The target is peptidase S1 from Cyanobacteriota.

Target sequence: MAAYFPAHAQTPSPSPSPSSSSSPNASPSASPLTIFENVTLDPGFTPDPTTVRGISGGSLTAGDIAGRAETATGPCNGFVDEQPDHTIVLNEFFNYLSLQVQSPEDTTLVIRGPGGTWCNDDYADQNPGIAGQWLSGTYQIWIGSYEPETYHPYVIRISETR

Starting binder sequence: GEAEKKFKRMVKKMSPIHRKMALKLRDFLKEKKRNSNLSPGQLIREGKNFIKNYVQKNPEAGRGLTEEEKYVLYLALYMDKDPEYVKFQFLLFQ

Predicted complex (target, then binder):
Amino acid sequence: MAAYFPAHAQTPSPSPSPSSSSSPNASPSASPLTIFENVTLDPGFTPDPTTVRGISGGSLTAGDIAGRAETATGPCNGFVDEQPDHTIVLNEFFNYLSLQVQSPEDTTLVIRGPGGTWCNDDYADQNPGIAGQWLSGTYQIWIGSYEPETYHPYVIRISETR
Amino acid sequence: GEAEKKFKRMVKKMSPIHRKMALKLRDFLKEKKRNSNLSPGQLIREGKNFIKNYVQKNPEAGRGLTEEEKYVLYLALYMDKDPEYVKFQFLLFQ
């Protein structure tokens, strides 16, 4: 019934495409705002958008974390921490999901998930993001700064609405 | 400094779970600053990693923070800055 994109192929679309998940989404009445927390989402999640705050930056290059200088969704620019800033678990396939990073300063984005790595640094007016179809699975997220040892507050907004 | 005084006033208003994390973060950063020659950026990175590790081990501490409670965490991270400076950067994304 459900169609899944192969995890081993990078598409020209900005959509990551992994499969499988086992974690249920839980938070019906909690505040929509977290800091560095892992998030588990099912289709129809509330609130939409779901937001998570963090701090960009680190001492490692995004290319080192991604294992490459660029991906189908954009270049792997900037500096990040070794540990991911967030882990997002998608319990099911999302026909549409957008993940956008907003900050008063320029930031960069690296995502590792089932099926590969996706980088971006200019999705919407210098704010990085990735939108499209997302397979179920676990995604690790790094938010970078363009300069080493520079740290900016950010908000990630995750939405099912176009 | 000014940021530390504001931290002390505001941390008392946090929920017990969030207050515990904020106090441990502050103490961790003060010890790191006293015991090392870290730059301001390196201290922020240490504090960032402290929060990430703490929330990983205590998931409830990273959930349900109010905007004021998040501001208290930023006051600890940016302790050498004027509190109003941190507040303005934070408000740009309300």

All structures and binding effects here are computed predictions, so experiments might show something different.

## Mutant 1

Q: What does G41Y+G64S+F90D do to target engagement?

A: It probably weakens engagement. In the parent sequence, binder Gly41 and Gly64 only graze the target, while Phe90 in helix 5 rests against target Arg53. The mutant has no reliably modelled placement, so the effects of enlarging the glycines and losing the ring cannot be separated.

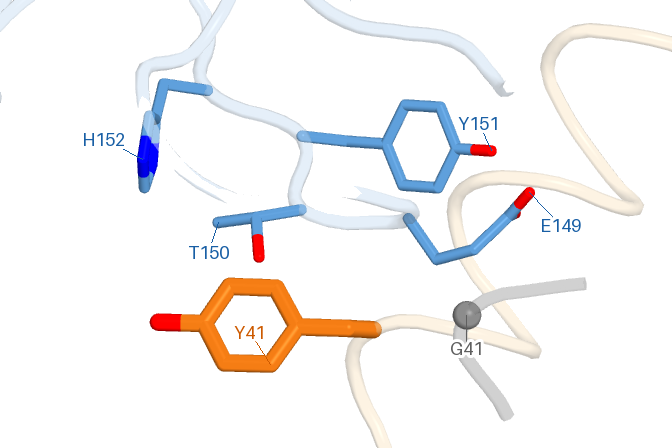
G41Y near target Glu149 and Tyr151, with the old side chain gray, the new one orange and target residues blue. These views use one predicted model apiece and draw its polar contacts as dashes; a bond that most other predictions lack is treated as absent in the text.

## Mutant 2

Q: How does I44A+V55R bind compared with the parent sequence?

A: It is predicted to bind more weakly. In binder helix 3, Ile44 lies against target Tyr151, and Val55 has no lasting contact. Alanine may be too short to cover the tyrosine ring, though no dependable complex emerges to check this.

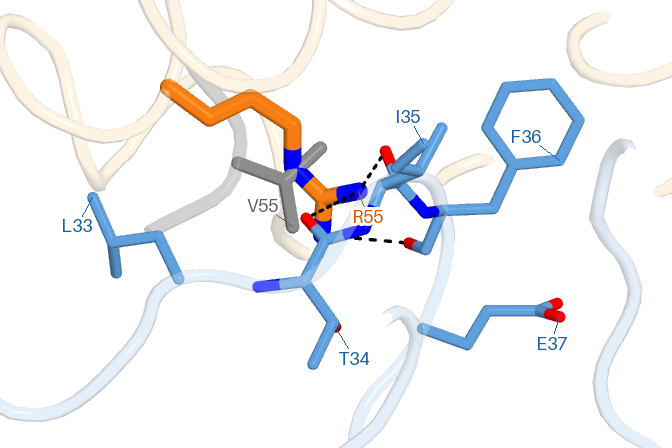
V55R with target Leu33 through Glu37.

## Mutant 3

Q: With K52S+F90Y, does the binder become more or less sticky toward the target?

A: Less sticky, by prediction. Binder Lys52 in helix 3 forms salt bridges with target Asp81 and Asp85 and hydrogen bonds to the backbone of Gln83 and Pro84. Serine lacks both the charge and the reach, a plausible cost, but the mutant's position is uncertain and F90Y may contribute.

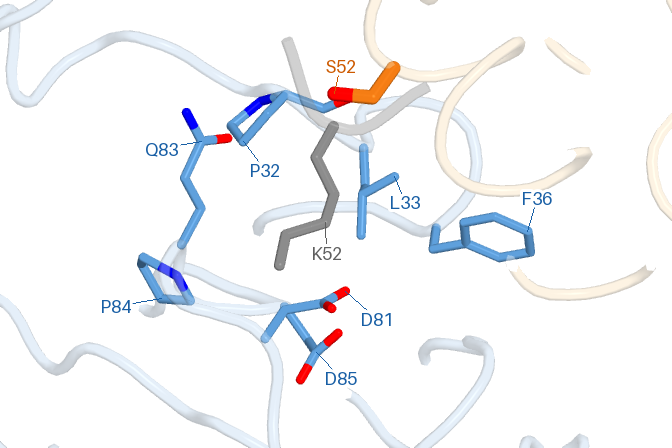
K52S with target Phe36, Asp81, Gln83 and Asp85.

## Mutant 4

Q: Does E67I+Y78W affect binding?

A: It seems to: predicted binding weakens. In the parent sequence, Glu67 in helix 4 pairs with target Arg53, and binder loop residue Tyr78 hydrogen bonds to the backbone of target Tyr151. The changes remove a charge and a hydroxyl, but without a trustworthy complex the cause stays open.

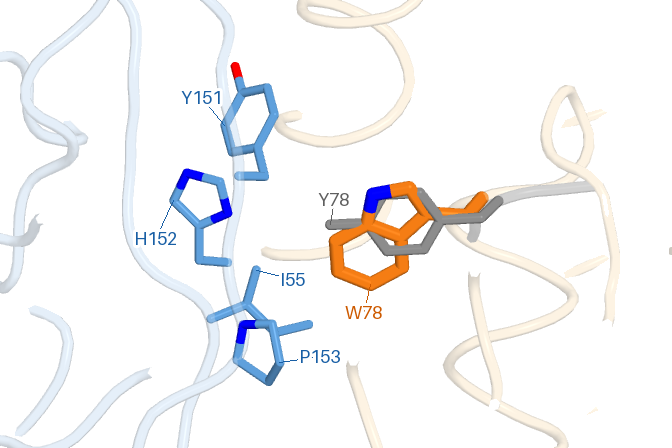
Y78W with target Ile55, Tyr151 and Pro153.

## Mutant 5

Q: Is binding lower or higher after R9E+F93P?

A: Lower, as modelled. Binder Arg9 in helix 1 has no steady partner on the target. Phe93, in the binder's tail, lies on target Gln102, Ser103 and Pro104, and its backbone hydrogen bonds to target Arg53. Proline could distort this tail, although the mutant finds no clear placement.

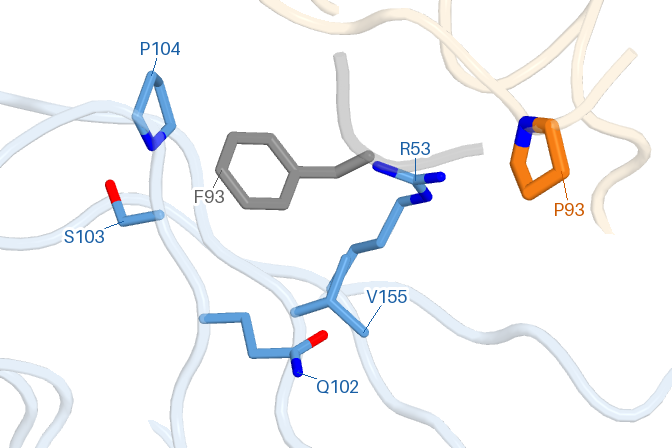
F93P laid onto the parent's pose, near target Arg53 and Pro104.

## Mutant 6

Q: What consequence does I51F+Y74F have for engagement?

A: Probably weaker engagement. Binder Ile51 in helix 3 touches target Phe36. Binder Tyr74 in helix 4 meets target Ile35, Ile55 and Pro153 and hydrogen bonds to the Gly54 backbone. A rigid ring at binder position 51 may fit poorly, but the hydroxyl at 74 goes too, and the new contacts are unresolved.

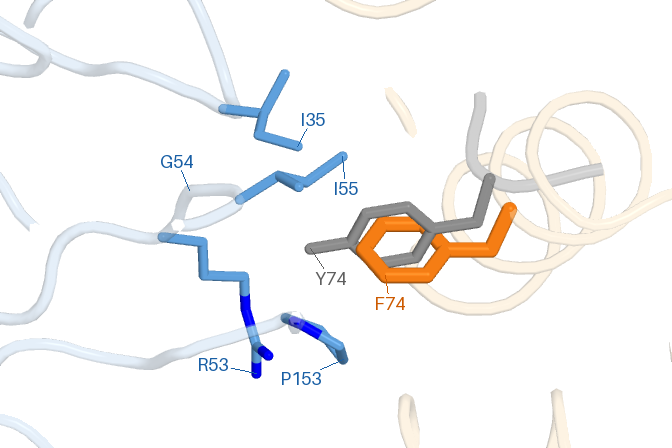
Y74F with target Ile35, Gly54, Ile55 and Pro153.

## Mutant 7

Q: How does I51Q+F93V compare with the parent sequence?

A: It is expected to bind more weakly. Glutamine puts a polar amide where binder Ile51 meets target Phe36, and valine removes the ring lying on target Pro104. Poorer nonpolar contact is one possible reason, though no convincing bound arrangement appears.

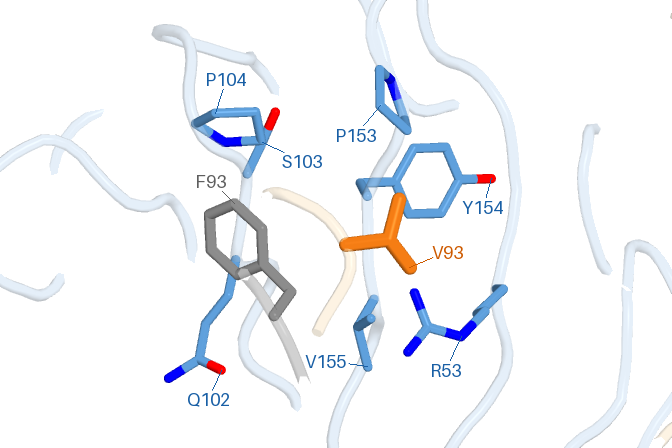
F93V laid onto the parent's pose, near target Gln102, Pro104 and Val155.

## Mutant 8

Q: Does L77F+F93W make the binder more or less sticky?

A: Less sticky, in the prediction. Binder Leu77 in helix 4 touches target Ile55, and binder Phe93 already covers target Pro104. Both replacements are bulkier and might crowd these sites, but the modelled complex is too uncertain to tell.

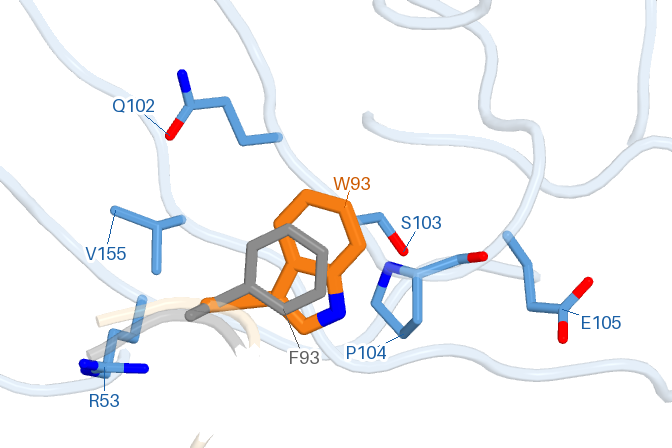
F93W with target Arg53, Gln102 and Pro104.

## Mutant 9

Q: Does K48Y+N53L+K70L alter binding?

A: It doesn't appear to: predicted binding is about the same, and the parent sequence stays. In helix 3, binder Lys48 forms salt bridges with target Asp81 and Asp85. Tyr48 gives these up but hydrogen bonds to Asp85 and still touches target Phe36 and Ile55, while binder Arg45 picks up Asp81. N53L drops a hydrogen bond to target Gln83.

In helix 4, K70L removes a positive charge near target Arg53 and contacts target Leu33 and Ile35. Gains and losses may cancel.

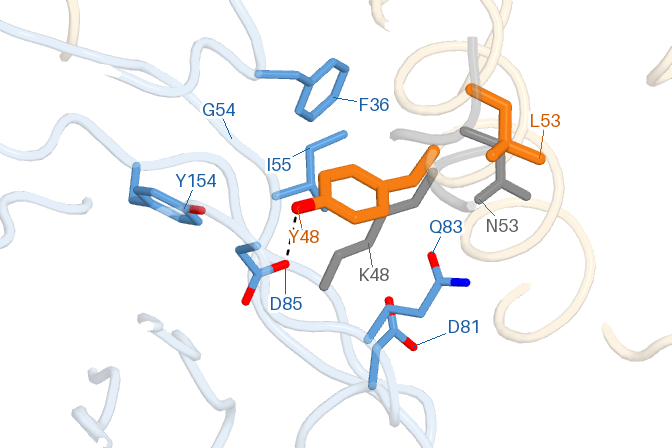
K48Y+N53L with target Phe36, Asp81, Gln83 and Asp85.

## Mutant 10

Q: Is binding lower or higher with I44Q+E67D?

A: Lower, by prediction. Glutamine makes binder position 44 polar where isoleucine meets target Tyr151, and aspartate shortens the binder acid paired with target Arg53. The tyrosine may prefer a nonpolar neighbor, but the mutant cannot be placed with confidence.

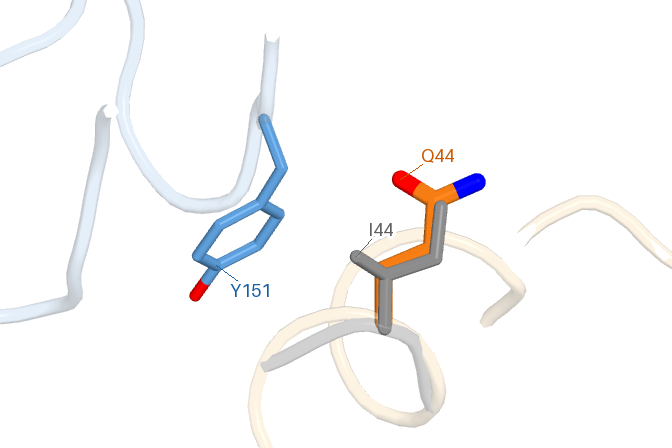
I44Q with target Tyr151.

## Mutant 11

Q: What does L73W+Y78L mean for engagement?

A: Probably weaker engagement. Binder Leu73 in helix 4 only brushes target Ile35, and tryptophan adds considerable bulk there. Leucine cannot reproduce binder Tyr78's hydrogen bond to target Tyr151. With no settled complex, neither change can be singled out.

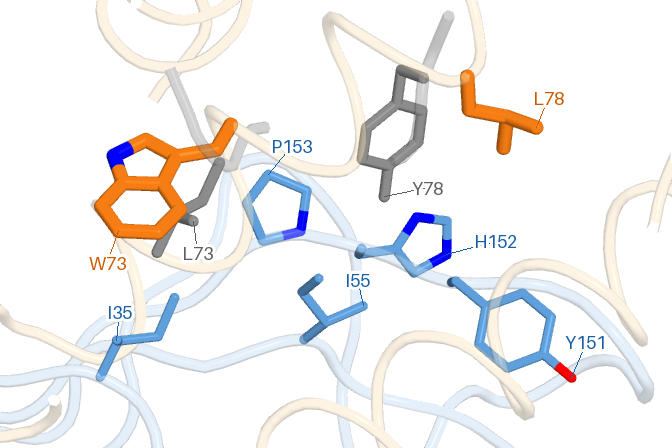
L73W+Y78L laid onto the parent's pose, near target Ile35, Ile55 and Tyr151.

## Mutant 12

Q: How does I51M+K70M+L91F bind relative to the parent sequence?

A: It is predicted to bind far more tightly, and it becomes the parent sequence. Binder Lys70 holds a charge beside target Leu33 and near the similarly charged Arg53, whereas neutral Met70 lies against target Leu33 and Ile35. Binder Met51 keeps the contact with target Phe36, and binder position 91 still has no steady contact.

The neighboring binder loop also engages: Gly64 gains a backbone hydrogen bond with target Leu33, and binder Leu65 settles against target Leu33 and Ile35. A better match to this nonpolar patch plausibly explains the gain, though no change is tested alone. The binder meanwhile loses Glu67's salt bridge, Tyr74's hydrogen bond and Phe90's contact with target Arg53, suggesting these are dispensable.

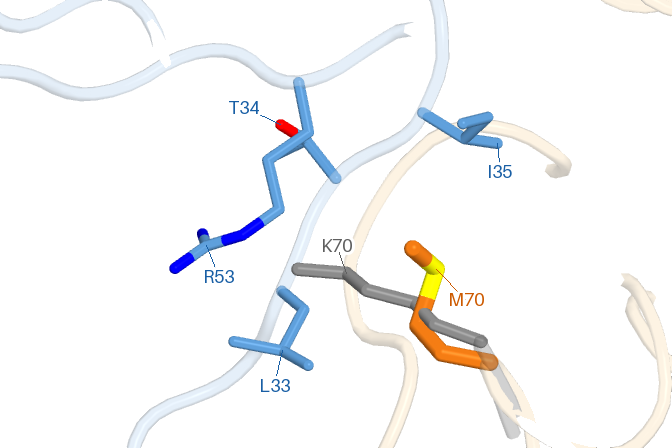
K70M with target Leu33, Thr34, Ile35 and Arg53.

## Mutant 13

Q: With G62N+Q89L+Q94L, is the binder more or less sticky?

A: Less sticky, as computed. Binder Asn62, like the glycine it replaces, hydrogen bonds to the backbone of target Ile35, but binder Gly64 loses its bond to target Leu33. Binder Leu89 adds contact with target Pro153, while binder position 94 stays marginal. Glycine's flexibility may help the loop lie along the target.

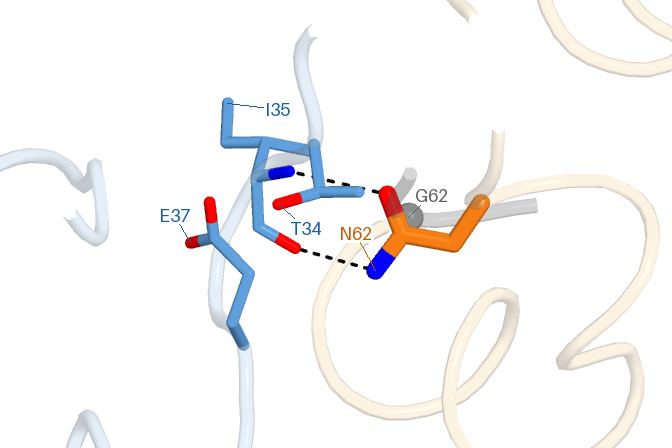
G62N with target Thr34, Ile35 and Glu37.

## Mutant 14

Q: Does Y78K+F93L affect binding?

A: Apparently not: modelled binding is about equal, and the changes are not kept. Binder position 78 loses its hydrogen bond to target Tyr151, and position 93 leaves target Pro104 and Val155. New contacts, from binder Gly41 to target Tyr151 and binder Met79 to target Ile55, may compensate. Neither aromatic side chain seems essential here.

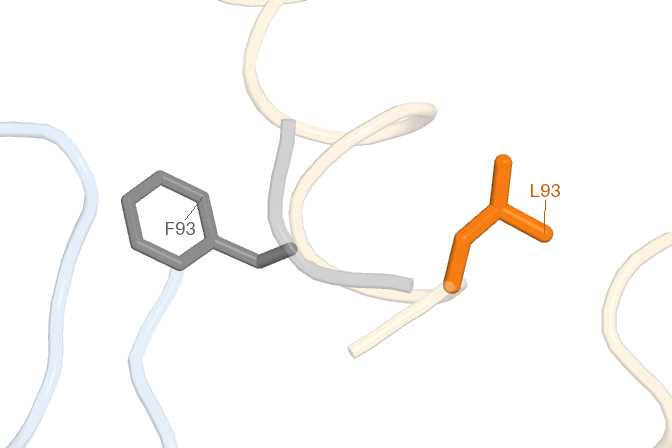
F93L with the old binder laid onto the new pose and no target residue close enough to draw.

## Mutant 15

Q: Is binding lower or higher after L65A+M70A+F93V?

A: Far lower, by prediction. Binder Leu65 and Met70 both cover target Leu33 and Ile35. With alanines, position 65 keeps only its backbone hydrogen bond and position 70 scarcely reaches Ile35. Binder Val93 still touches target Pro104 and Val155, so uncovering the Leu33 and Ile35 patch is the likelier cause.

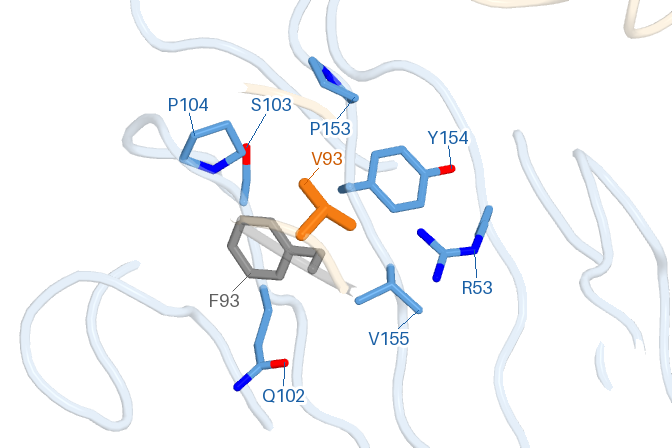
F93V with the old binder laid onto the new pose, near target Pro104, Pro153 and Val155.

## Mutant 16

Q: What does Q42E+I44L do to engagement?

A: It probably strengthens engagement, and this mutant becomes the parent sequence. In helix 3, Leu44 keeps isoleucine's contact with target Tyr151, and binder Met51 now also reaches target Ile35. Binder Gln42 only skims target Glu149, and Glu42 puts a like charge near it, which does not explain a gain. Leucine's shape may seat the helix better, but the two changes are not separated.

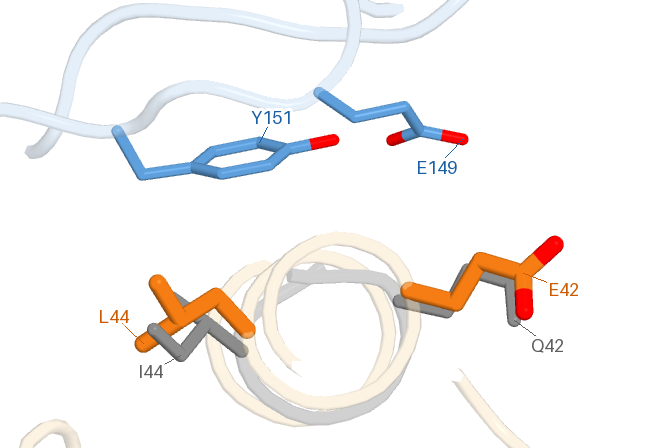
Q42E+I44L with target Glu149 and Tyr151.

## Mutant 17

Q: How does K48L+Y78D bind compared with the parent sequence?

A: It is predicted to bind far more weakly. Binder Leu48 still touches target Phe36, Ile55 and Tyr151, but lacks lysine's salt bridges to target Asp81 and Asp85 and its hydrogen bonds to the Ile55 and Gly57 backbone. Y78D drops the bond to target Tyr151, and the binder shifts. Losing a polar partner for the two aspartates probably matters, though Y78D may share the blame.

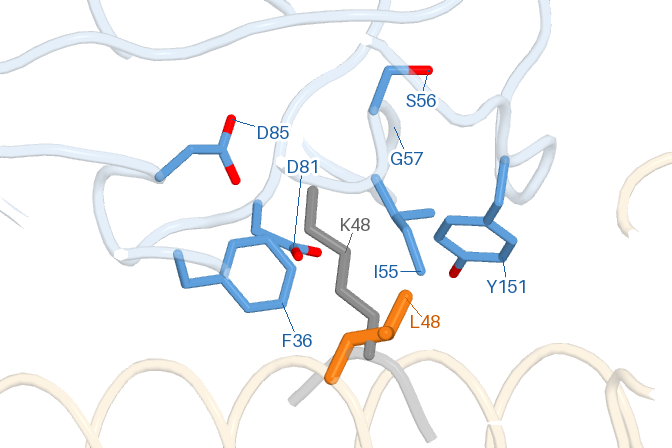
K48L with target Phe36, Ile55, Asp81 and Asp85.

## What the target wants

The best design by prediction carries Q42E+I44L+I51M+K70M+L91F and is expected to bind far better than the start.

Final sequence: GEAEKKFKRMVKKMSPIHRKMALKLRDFLKEKKRNSNLSPGELLREGKNFMKNYVQKNPEAGRGLTEEEMYVLYLALYMDKDPEYVKFQFFLFQ

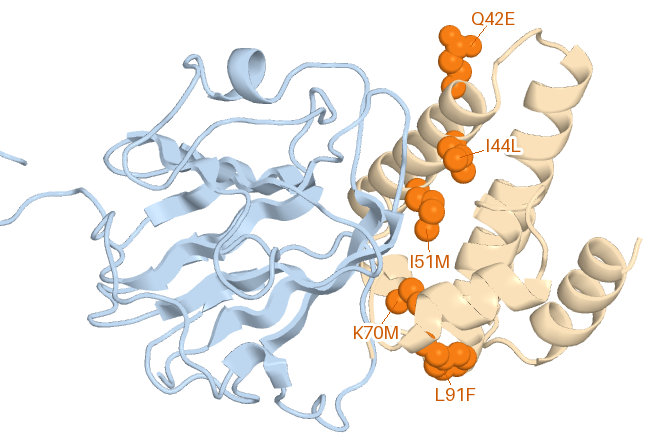
The final complex, with the target pale blue, the binder pale orange and side chains that differ from the start as orange spheres.

The predictions favor long nonpolar side chains over target Leu33, Ile35 and Phe36, supplied by binder Met51, Leu65 and Met70. Beside them, a binder loop containing Gly62 and Gly64 pairs with the target backbone. Target Tyr151 is well served by leucine at binder position 44, while binder Tyr74 and Leu77 cover target Pro153 and Ile55.

The target's acidic residues favor positive partners: binder Lys48 and Lys52 for target Asp81 and Asp85, and binder Arg45 for target Glu149. A hydrogen-bonding tyrosine at binder position 48 is tolerated in one combination, as are lysine at 78 and leucine at 93 in another.

Because every mutant combines changes, the cautions are inferences. In the binder, the predictions argue against trimming positions 65 and 70 to alanine, placing alanine or glutamine at 44, placing a ring or an amide at 51, and leaving 48 or 52 without a polar group that reaches the target's aspartates.